Designing a minibinder against a DUF1828 protein

An isoleucine with acidic neighbours on one side and a glycine-rich stretch on the other is the landmark of this site on the DUF1828 domain-containing protein from Flavonifractor sp. An82. All structures and binding effects described here are predicted by computation, not measured.

Target sequence: MKRGSLMKSTDMKIVEIAEAQGWGVSIIDGEYEFETYSPAGEDFIFSIPTNDDPSYVVGSIINYADSFDVDEHVELWIGGRGQNGIPSSIRELVEDAEEIKSMLDDLAEAMRKLVHKEW

Starting binder: DRERFRYRYEDLRNASPEDLALIQRYIDELKALYREYRAAGSSEEQRRTEERGLRIIARLQSAFLAALEAAR

Computed backbone of the complex, before any changes:
């Protein structure tokens, strides 16, 4: 029965860890959505497919964080992809994107600790 | 704290091709300045590039608002 399927225990730990670090987490149509705000107030969202084996979810989070490219992010932001506009200067734009990378790195480190502890 | 400008290409769906082209030129210039900023070899070079960036940002904001007004 899939109506009202419950989140597995390890999936609950993934959500708890992310929320403790300031990420909003939703599960929408087969994906985790992780959302936070940058210091400049930009909405930053990434999605990770759910999986029956939560180790794939954790691994996917780590891979996303490790592959995040600050330069690519900044250029997409300049090109109008940010909902809150661009920061008021190039320096602030760089600093904001570097903070997003730092928040992702912190999340990946917490996920690595979860992997070590569980698997 | 400086006023933050929000824009998306969807907001410009009724803008003229001429206005869209101008906005795209400023976007491309800002991307080029970003690359110069990251490649700068001195704090003085970074500061000058940042100051040029402020001017391009202001022009982009003005061009975007003018395009929206003209499309109303």
């Amino acid at each position: 029965m899939k109506r009202g399927s419950l989140m597995k225990s390890t999936d609950m730990k993934i959500v708890e860890i992310a929320e403790a670090q300031g990420w909003g987490v939703s599960i929408i149509d087969g994906e985790y959505e992780f959302e936070t705000y940058s210091p400049a107030g930009e909405d930053f969202i990434f999605s990770i497919p759910t999986n029956d084996d939560p180790s794939y979810v954790v691994g996917s989070i780590i891979n996303y964080a490790d592959s995040f490219d600050v330069d690519e992010h900044v250029e997409l932001w300049i090109g109008g992809r940010g909902q809150n506009g661009i920061p008021s200067s190039i320096r602030e734009l760089v600093e904001d994107a570097e903070e997003i990378k730092s928040m992702l790195d912190d999340l990946a480190e917490a996920m690595r600790k979860l992997v070590h502890k569980e698997w | 704290d400086r006023e933050r400008f929000r824009y998306r290409y969807e907001d410009l769906r009724n803008a003229s091709p001429e206005d869209l082209a101008l906005i795209q030129r400023y976007i491309d210039e800002l991307k080029a300045l970003y690359r110069e900023y990251r490649a700068a070899g001195s704090s003085e070079e970074q500061r000058r590039t940042e100051e040029r960036g402020l001017r391009i940002i202001a022009r982009l904001q003005s061009a975007f608002l003018a395009a929206l007004e003209a499309a109303r």

That isoleucine, target I78, lies against helix 1 of the 72-residue starting binder, while helix 2 runs past target I86, S89 and R91. Each step edits the current lead, initially this starting design, and edits are kept only when the variant outperforms it.

1. What does R6Q+Y7F do in the binder's first strand and the adjoining loop? It performs about level with the starting design in silico. Q6 gives up the arginine's hydrogen bond to target N84, while F7 settles against target I86, which the tyrosine only grazed. The loss and gain may offset each other, and neither edit is kept.

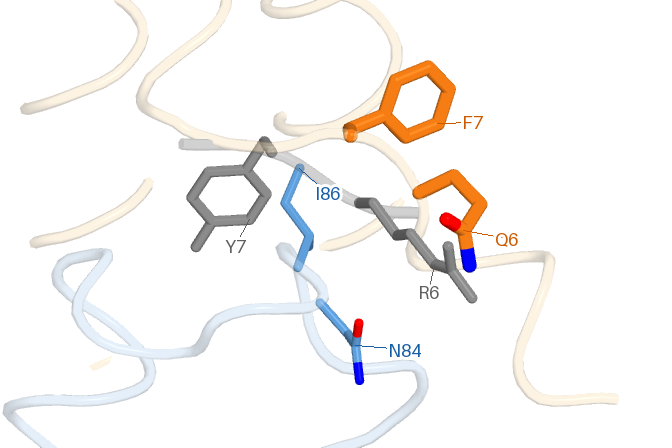
R6Q+Y7F near target N84 and I86, with the old binder laid onto the new pose, old side chains in gray, new ones in orange and target residues in blue. Only one of the repeated predictions is pictured each time, with dashes for its possible hydrogen bonds; some don't hold up in repeat predictions, and the text doesn't count them.

2. How does K31Y+Y34H fare in helix 1? It outperforms the starting design in silico and becomes the current lead. Y31 rests on target E75 and I78, as the lysine did. H34 no longer reaches target V94, but keeps the hydrogen bond to D71 and adds one to E75. Elsewhere, binder Y9 gains a backbone hydrogen bond with target G80. Histidine's two ring nitrogens plausibly suit the paired acids, though the gain cannot be assigned to either edit alone.

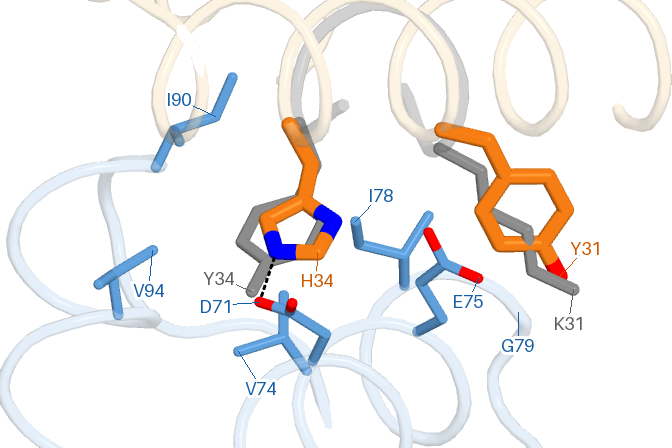
K31Y+Y34H with target residues including D71, V74, E75 and I78.

3. What follows from Y7F+L54K, in the loop and helix 2? The variant underperforms badly in silico, and no reliable bound arrangement emerges. In the current lead, Y7 hydrogen-bonds to the backbone of target I78, and L54 leans on target S89. Removing the hydroxyl, placing a charge at the interface, or both could be responsible.

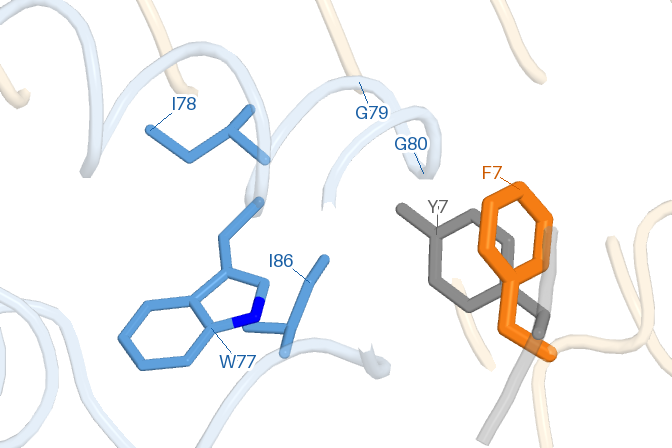
Y7F laid onto the earlier design's pose, beside target W77, I78, G79, G80 and I86.

4. What about R4I+L60W, in the strand and helix 2? This pair underperforms the current lead by a wide margin in silico. Binder position 4 loses its salt bridge to target E42, and binder Y7 loses its bond to target I78. W60 reaches target I86, where the leucine had no lasting contact. Its bulk may disturb the fit, but the two edits are not tested separately.

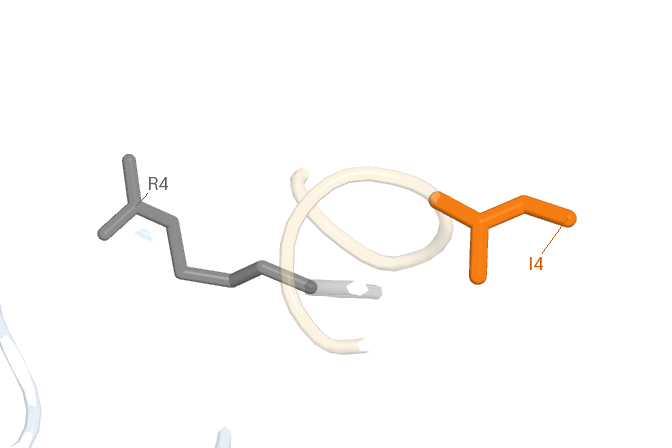
R4I with the old binder laid onto the new pose and no target residue near enough to draw.

5. Where does D1S+Y7F+R52E leave the design? It underperforms in silico. Binder positions 1 and 52 make no consistent target contact before or after. F7 lies against target G80, G85 and I86 but cannot make the tyrosine's hydrogen bond to I78, and binder Y9 loses its backbone bond to target G80. A less securely anchored loop is a plausible cause.

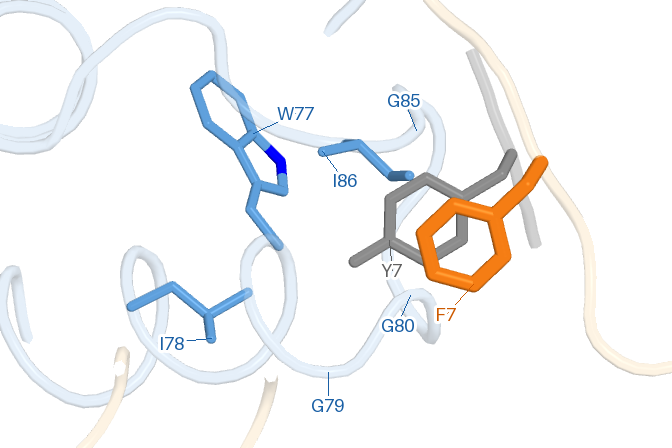
Y7F among target W77, I78, G79, G80, G85 and I86.

6. How does Y7F+I27V, in the loop and helix 1, compare? In silico, it underperforms the current lead. F7 retains contact with target I86 but lets go of I78, G79 and G80, and the shorter V27 only brushes target I78 and G79. Binder Y9 also loses its bond to target G80 and its contact with R81, suggesting a looser hold on this whole stretch.

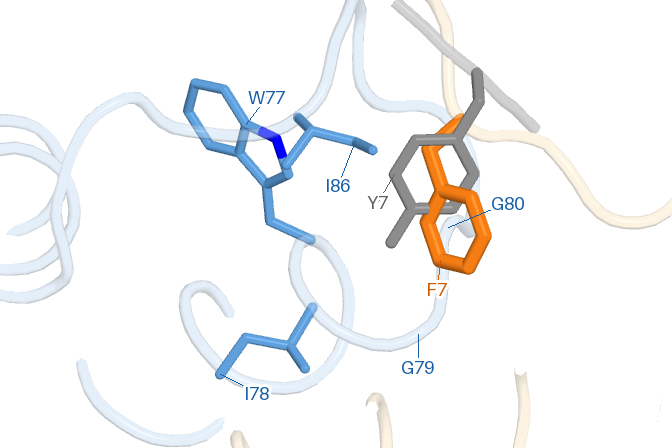
Y7F alongside target W77, I78, G79, G80 and I86.

7. What happens with R2H+L54M, near the N-terminus and in helix 2? The design underperforms sharply in silico. H2 skims target A40 and S88, where the arginine had no stable partner, and M54 meets target S89 as the leucine did. These small changes hardly explain the drop. Indirect effects may matter, since binder R4 and Y9 lose their bonds to target E42 and G80, respectively.

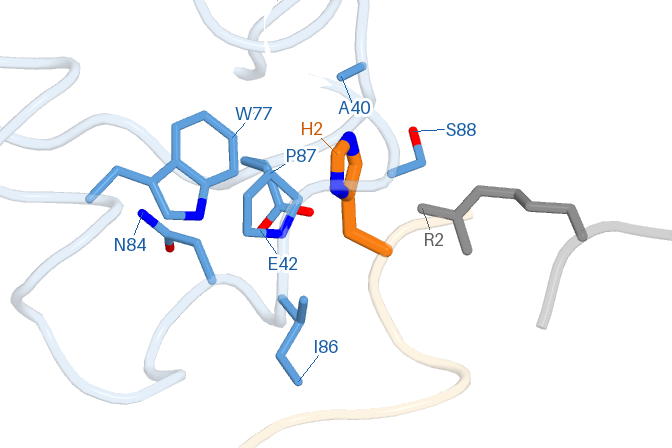
R2H with target residues including A40, E42 and S88.

8. What is the effect of R38K+T49E, one edit in each helix? The variant underperforms in silico. Binder R38 bridges target D71 and E98 and touches V94, whereas K38 holds only D71. Position 49 stays off the interface, and binder Y7 and Y9 lose their hydrogen bonds to the target. Arginine's broad charged group probably spans the two acids better than lysine's single amine.

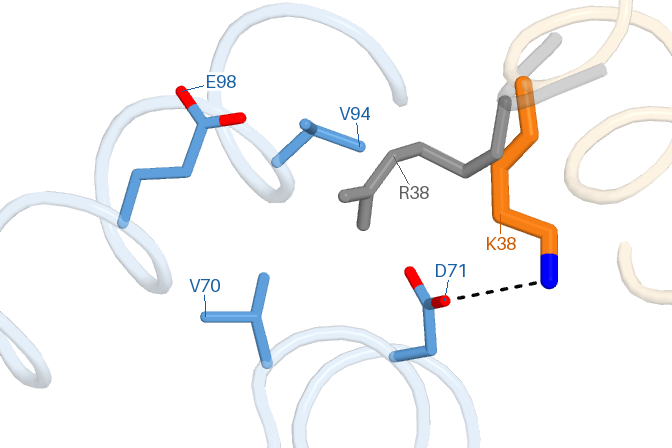
R38K beside target V70, D71, V94 and E98.

9. How does the binder respond to R4Y+I57A, in the strand and helix 2? It underperforms heavily in silico, with no dependable placement on the target. In the current lead, R4 pairs with target E42 and I57 sits against target S89. Tyrosine removes a charge and alanine removes most of a hydrophobic side chain, so either could contribute.

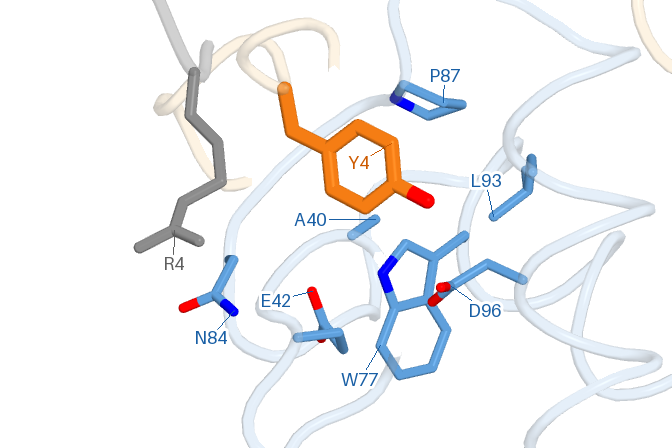
R4Y with target residues including A40, E42, N84 and P87.

10. What comes of R4H+R38M+E50D, spread over the strand and both helices? In silico it greatly underperforms, and its position on the target is uncertain. Each original residue forms salt bridges: R4 with target E42, R38 with target D71 and E98, and E50 with target R91. Removing positive charges while shortening an acid plausibly disrupts too much charge pairing at once.

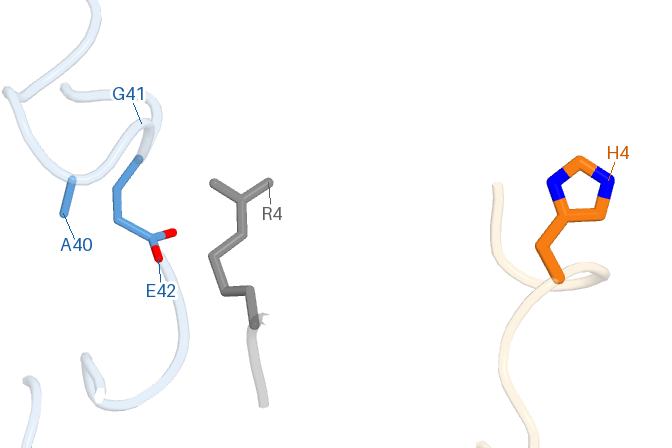
R4H laid onto the earlier design's pose, near target A40, G41 and E42.

11. And D1S+R4I+R47D, at the N-terminus, in the strand and in helix 2? This combination outperforms in silico, and all three edits pass into the current lead. Previously unengaged positions join the interface: S1 hydrogen-bonds to the backbone of target A40, and D47 takes over from binder E50 in a salt bridge with target R91. An acid likely suits that neighbourhood better than another arginine. I4 only grazes target E42 and N84, so its old salt bridge appears dispensable here, which casts suspicion on L60W in step 4.

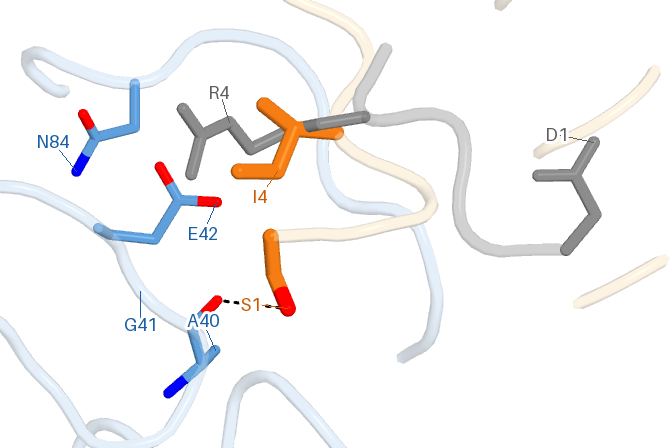
D1S+R4I near target A40, G41, E42 and N84.

12. What does R2E+L30Q do, near the N-terminus and in helix 1? It underperforms the current lead severely in silico. Position 2 has no lasting target contact either way, and Q30 still touches target I78, but binder H34 loses its hydrogen bond to target E75. A polar amide may be a poor partner for the isoleucine, although the contacts only partly account for so large a fall.

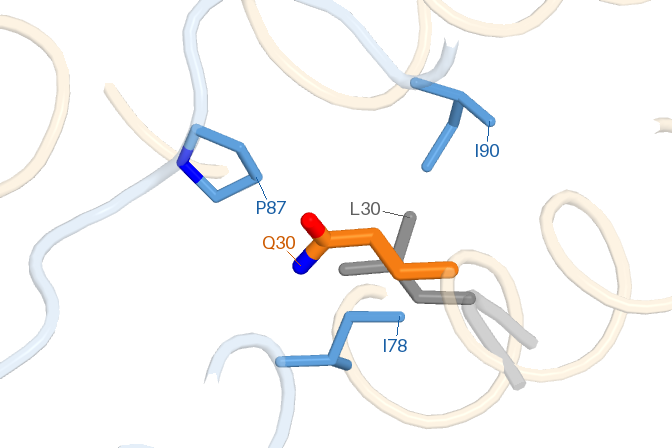
L30Q beside target I78, P87 and I90.

13. How does E50N+I57F play out in helix 2? The pair outperforms in silico and is carried forward as the current lead. N50 preserves the glutamate's hydrogen bonds to target S89 and the backbone of I90 and R91, so these need no negative charge. F57 keeps target S88 and S89, gives up P87, and reaches I86, I90 and L93. The ring probably fills this hydrophobic patch better, outweighing some lost contact between helix 1 and target I78, though N50 may share the credit.

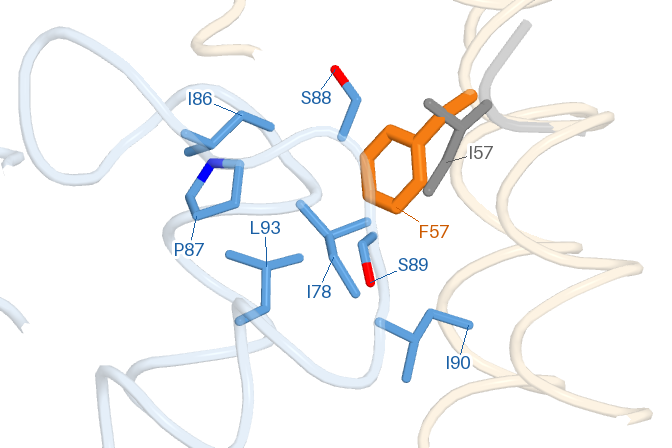
I57F among target residues including I86, S88, S89, I90 and L93.

14. What results from Y7F+Q46K, in the loop and helix 2? The variant underperforms in silico. Position 46 remains at the fringe of target R91, while F7 loses contact with target G79 and binder Y9 no longer nestles against G80. Y7 already lacks its bond to target I78 in the current lead, so that bond cannot explain this result. The tyrosine may also help seat the loop, or K46 may repel target R91.

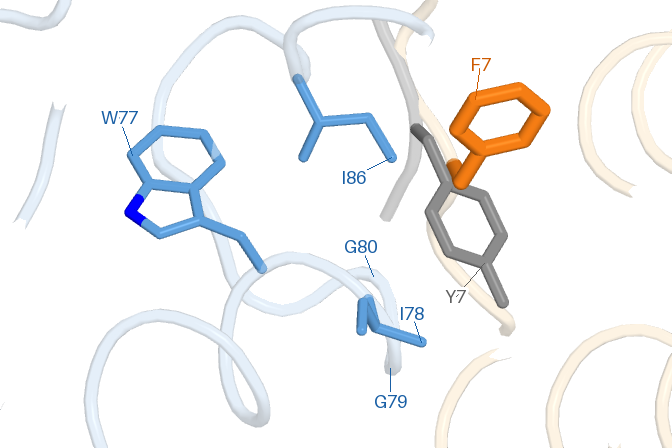
Y7F next to target W77, I78, G79, G80 and I86.

15. Where does R2P+R52E land, with edits near the N-terminus and in helix 2? It roughly matches the current lead in silico and is not kept. P2 forfeits the salt bridge that R2 now makes with target E92, and position 52 remains clear of the target. That bridge seems to add little, and the tolerance of R52E points toward Y7F as the likelier problem in step 5.

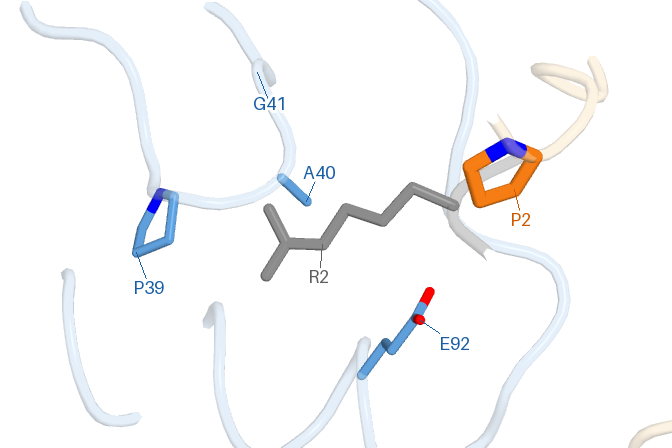
R2P near target P39, A40, G41 and E92.

16. What does Y37W+N50M bring to the two helices? It underperforms by a large margin in silico, yielding no trustworthy complex. In the current lead, Y37 lies across target I90, R91 and V94, and N50 hydrogen-bonds to target S89 and the adjacent backbone. Methionine cannot reproduce that network, and tryptophan may crowd the same region.

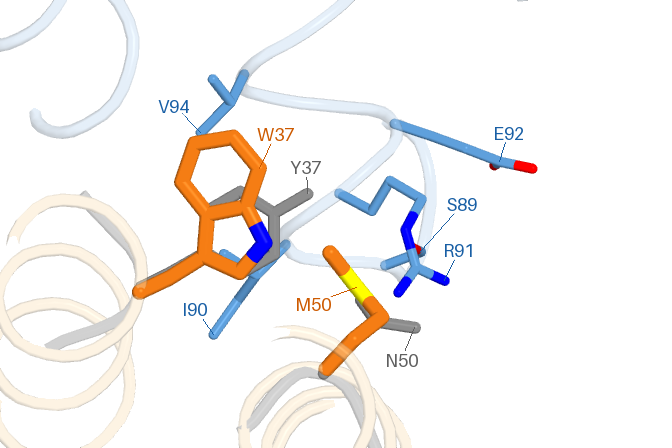
Y37W+N50M laid onto the earlier design's pose, with target S89, I90, R91, E92 and V94.

The best design overall comes from step 13 and carries D1S+R4I+K31Y+Y34H+R47D+E50N+I57F. It far outperforms the starting binder in silico, and its interface is predicted with confidence.

Final binder: SREIFRYRYEDLRNASPEDLALIQRYIDELYALHREYRAAGSSEEQDRTNERGLRIFARLQSAFLAALEAAR

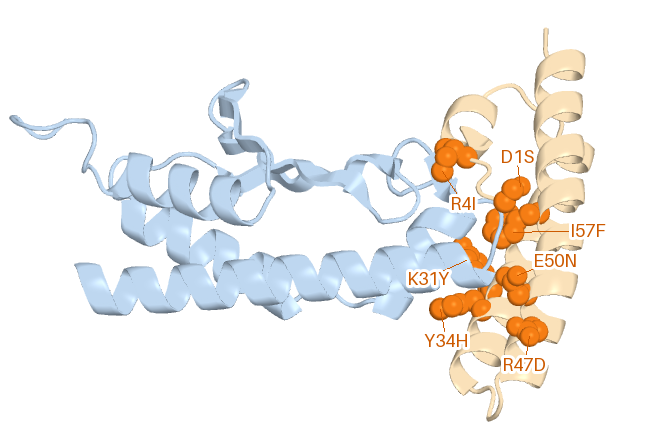
The whole final complex, with the target in pale blue, the binder in pale orange and side chains that differ from the start as orange spheres.

What does this target want from a binder? Along helix 1, the predictions favor hydrogen-bond donors and positive charges facing the target's acids: H34 at D71 and E75, R35 at E75, and R38 between D71 and E98. Beside them, they favor hydrophobic or aromatic side chains, with binder L30 and Y31 on target I78 and binder Y37 over target I90 and V94.

On helix 2, the favored combination is an acid at position 47 for target R91, a hydrogen-bonding side chain at 50 for target S89 and the nearby backbone, leucine at 54, and phenylalanine at 57 for target I86, I90 and L93. The binder's strand and loop complete the modelled interface, with F5 and Y9 making backbone bonds to target I86 and G80, R6 pairing with target E42, and Y7 covering target G79 and G80.

The predictions argue against phenylalanine at binder position 7, glutamine at 30, replacing R38 or L54, alanine at 57, methionine at 50, and tryptophan at 37 or 60. Each of these appears only alongside other edits, so its individual cost remains an inference.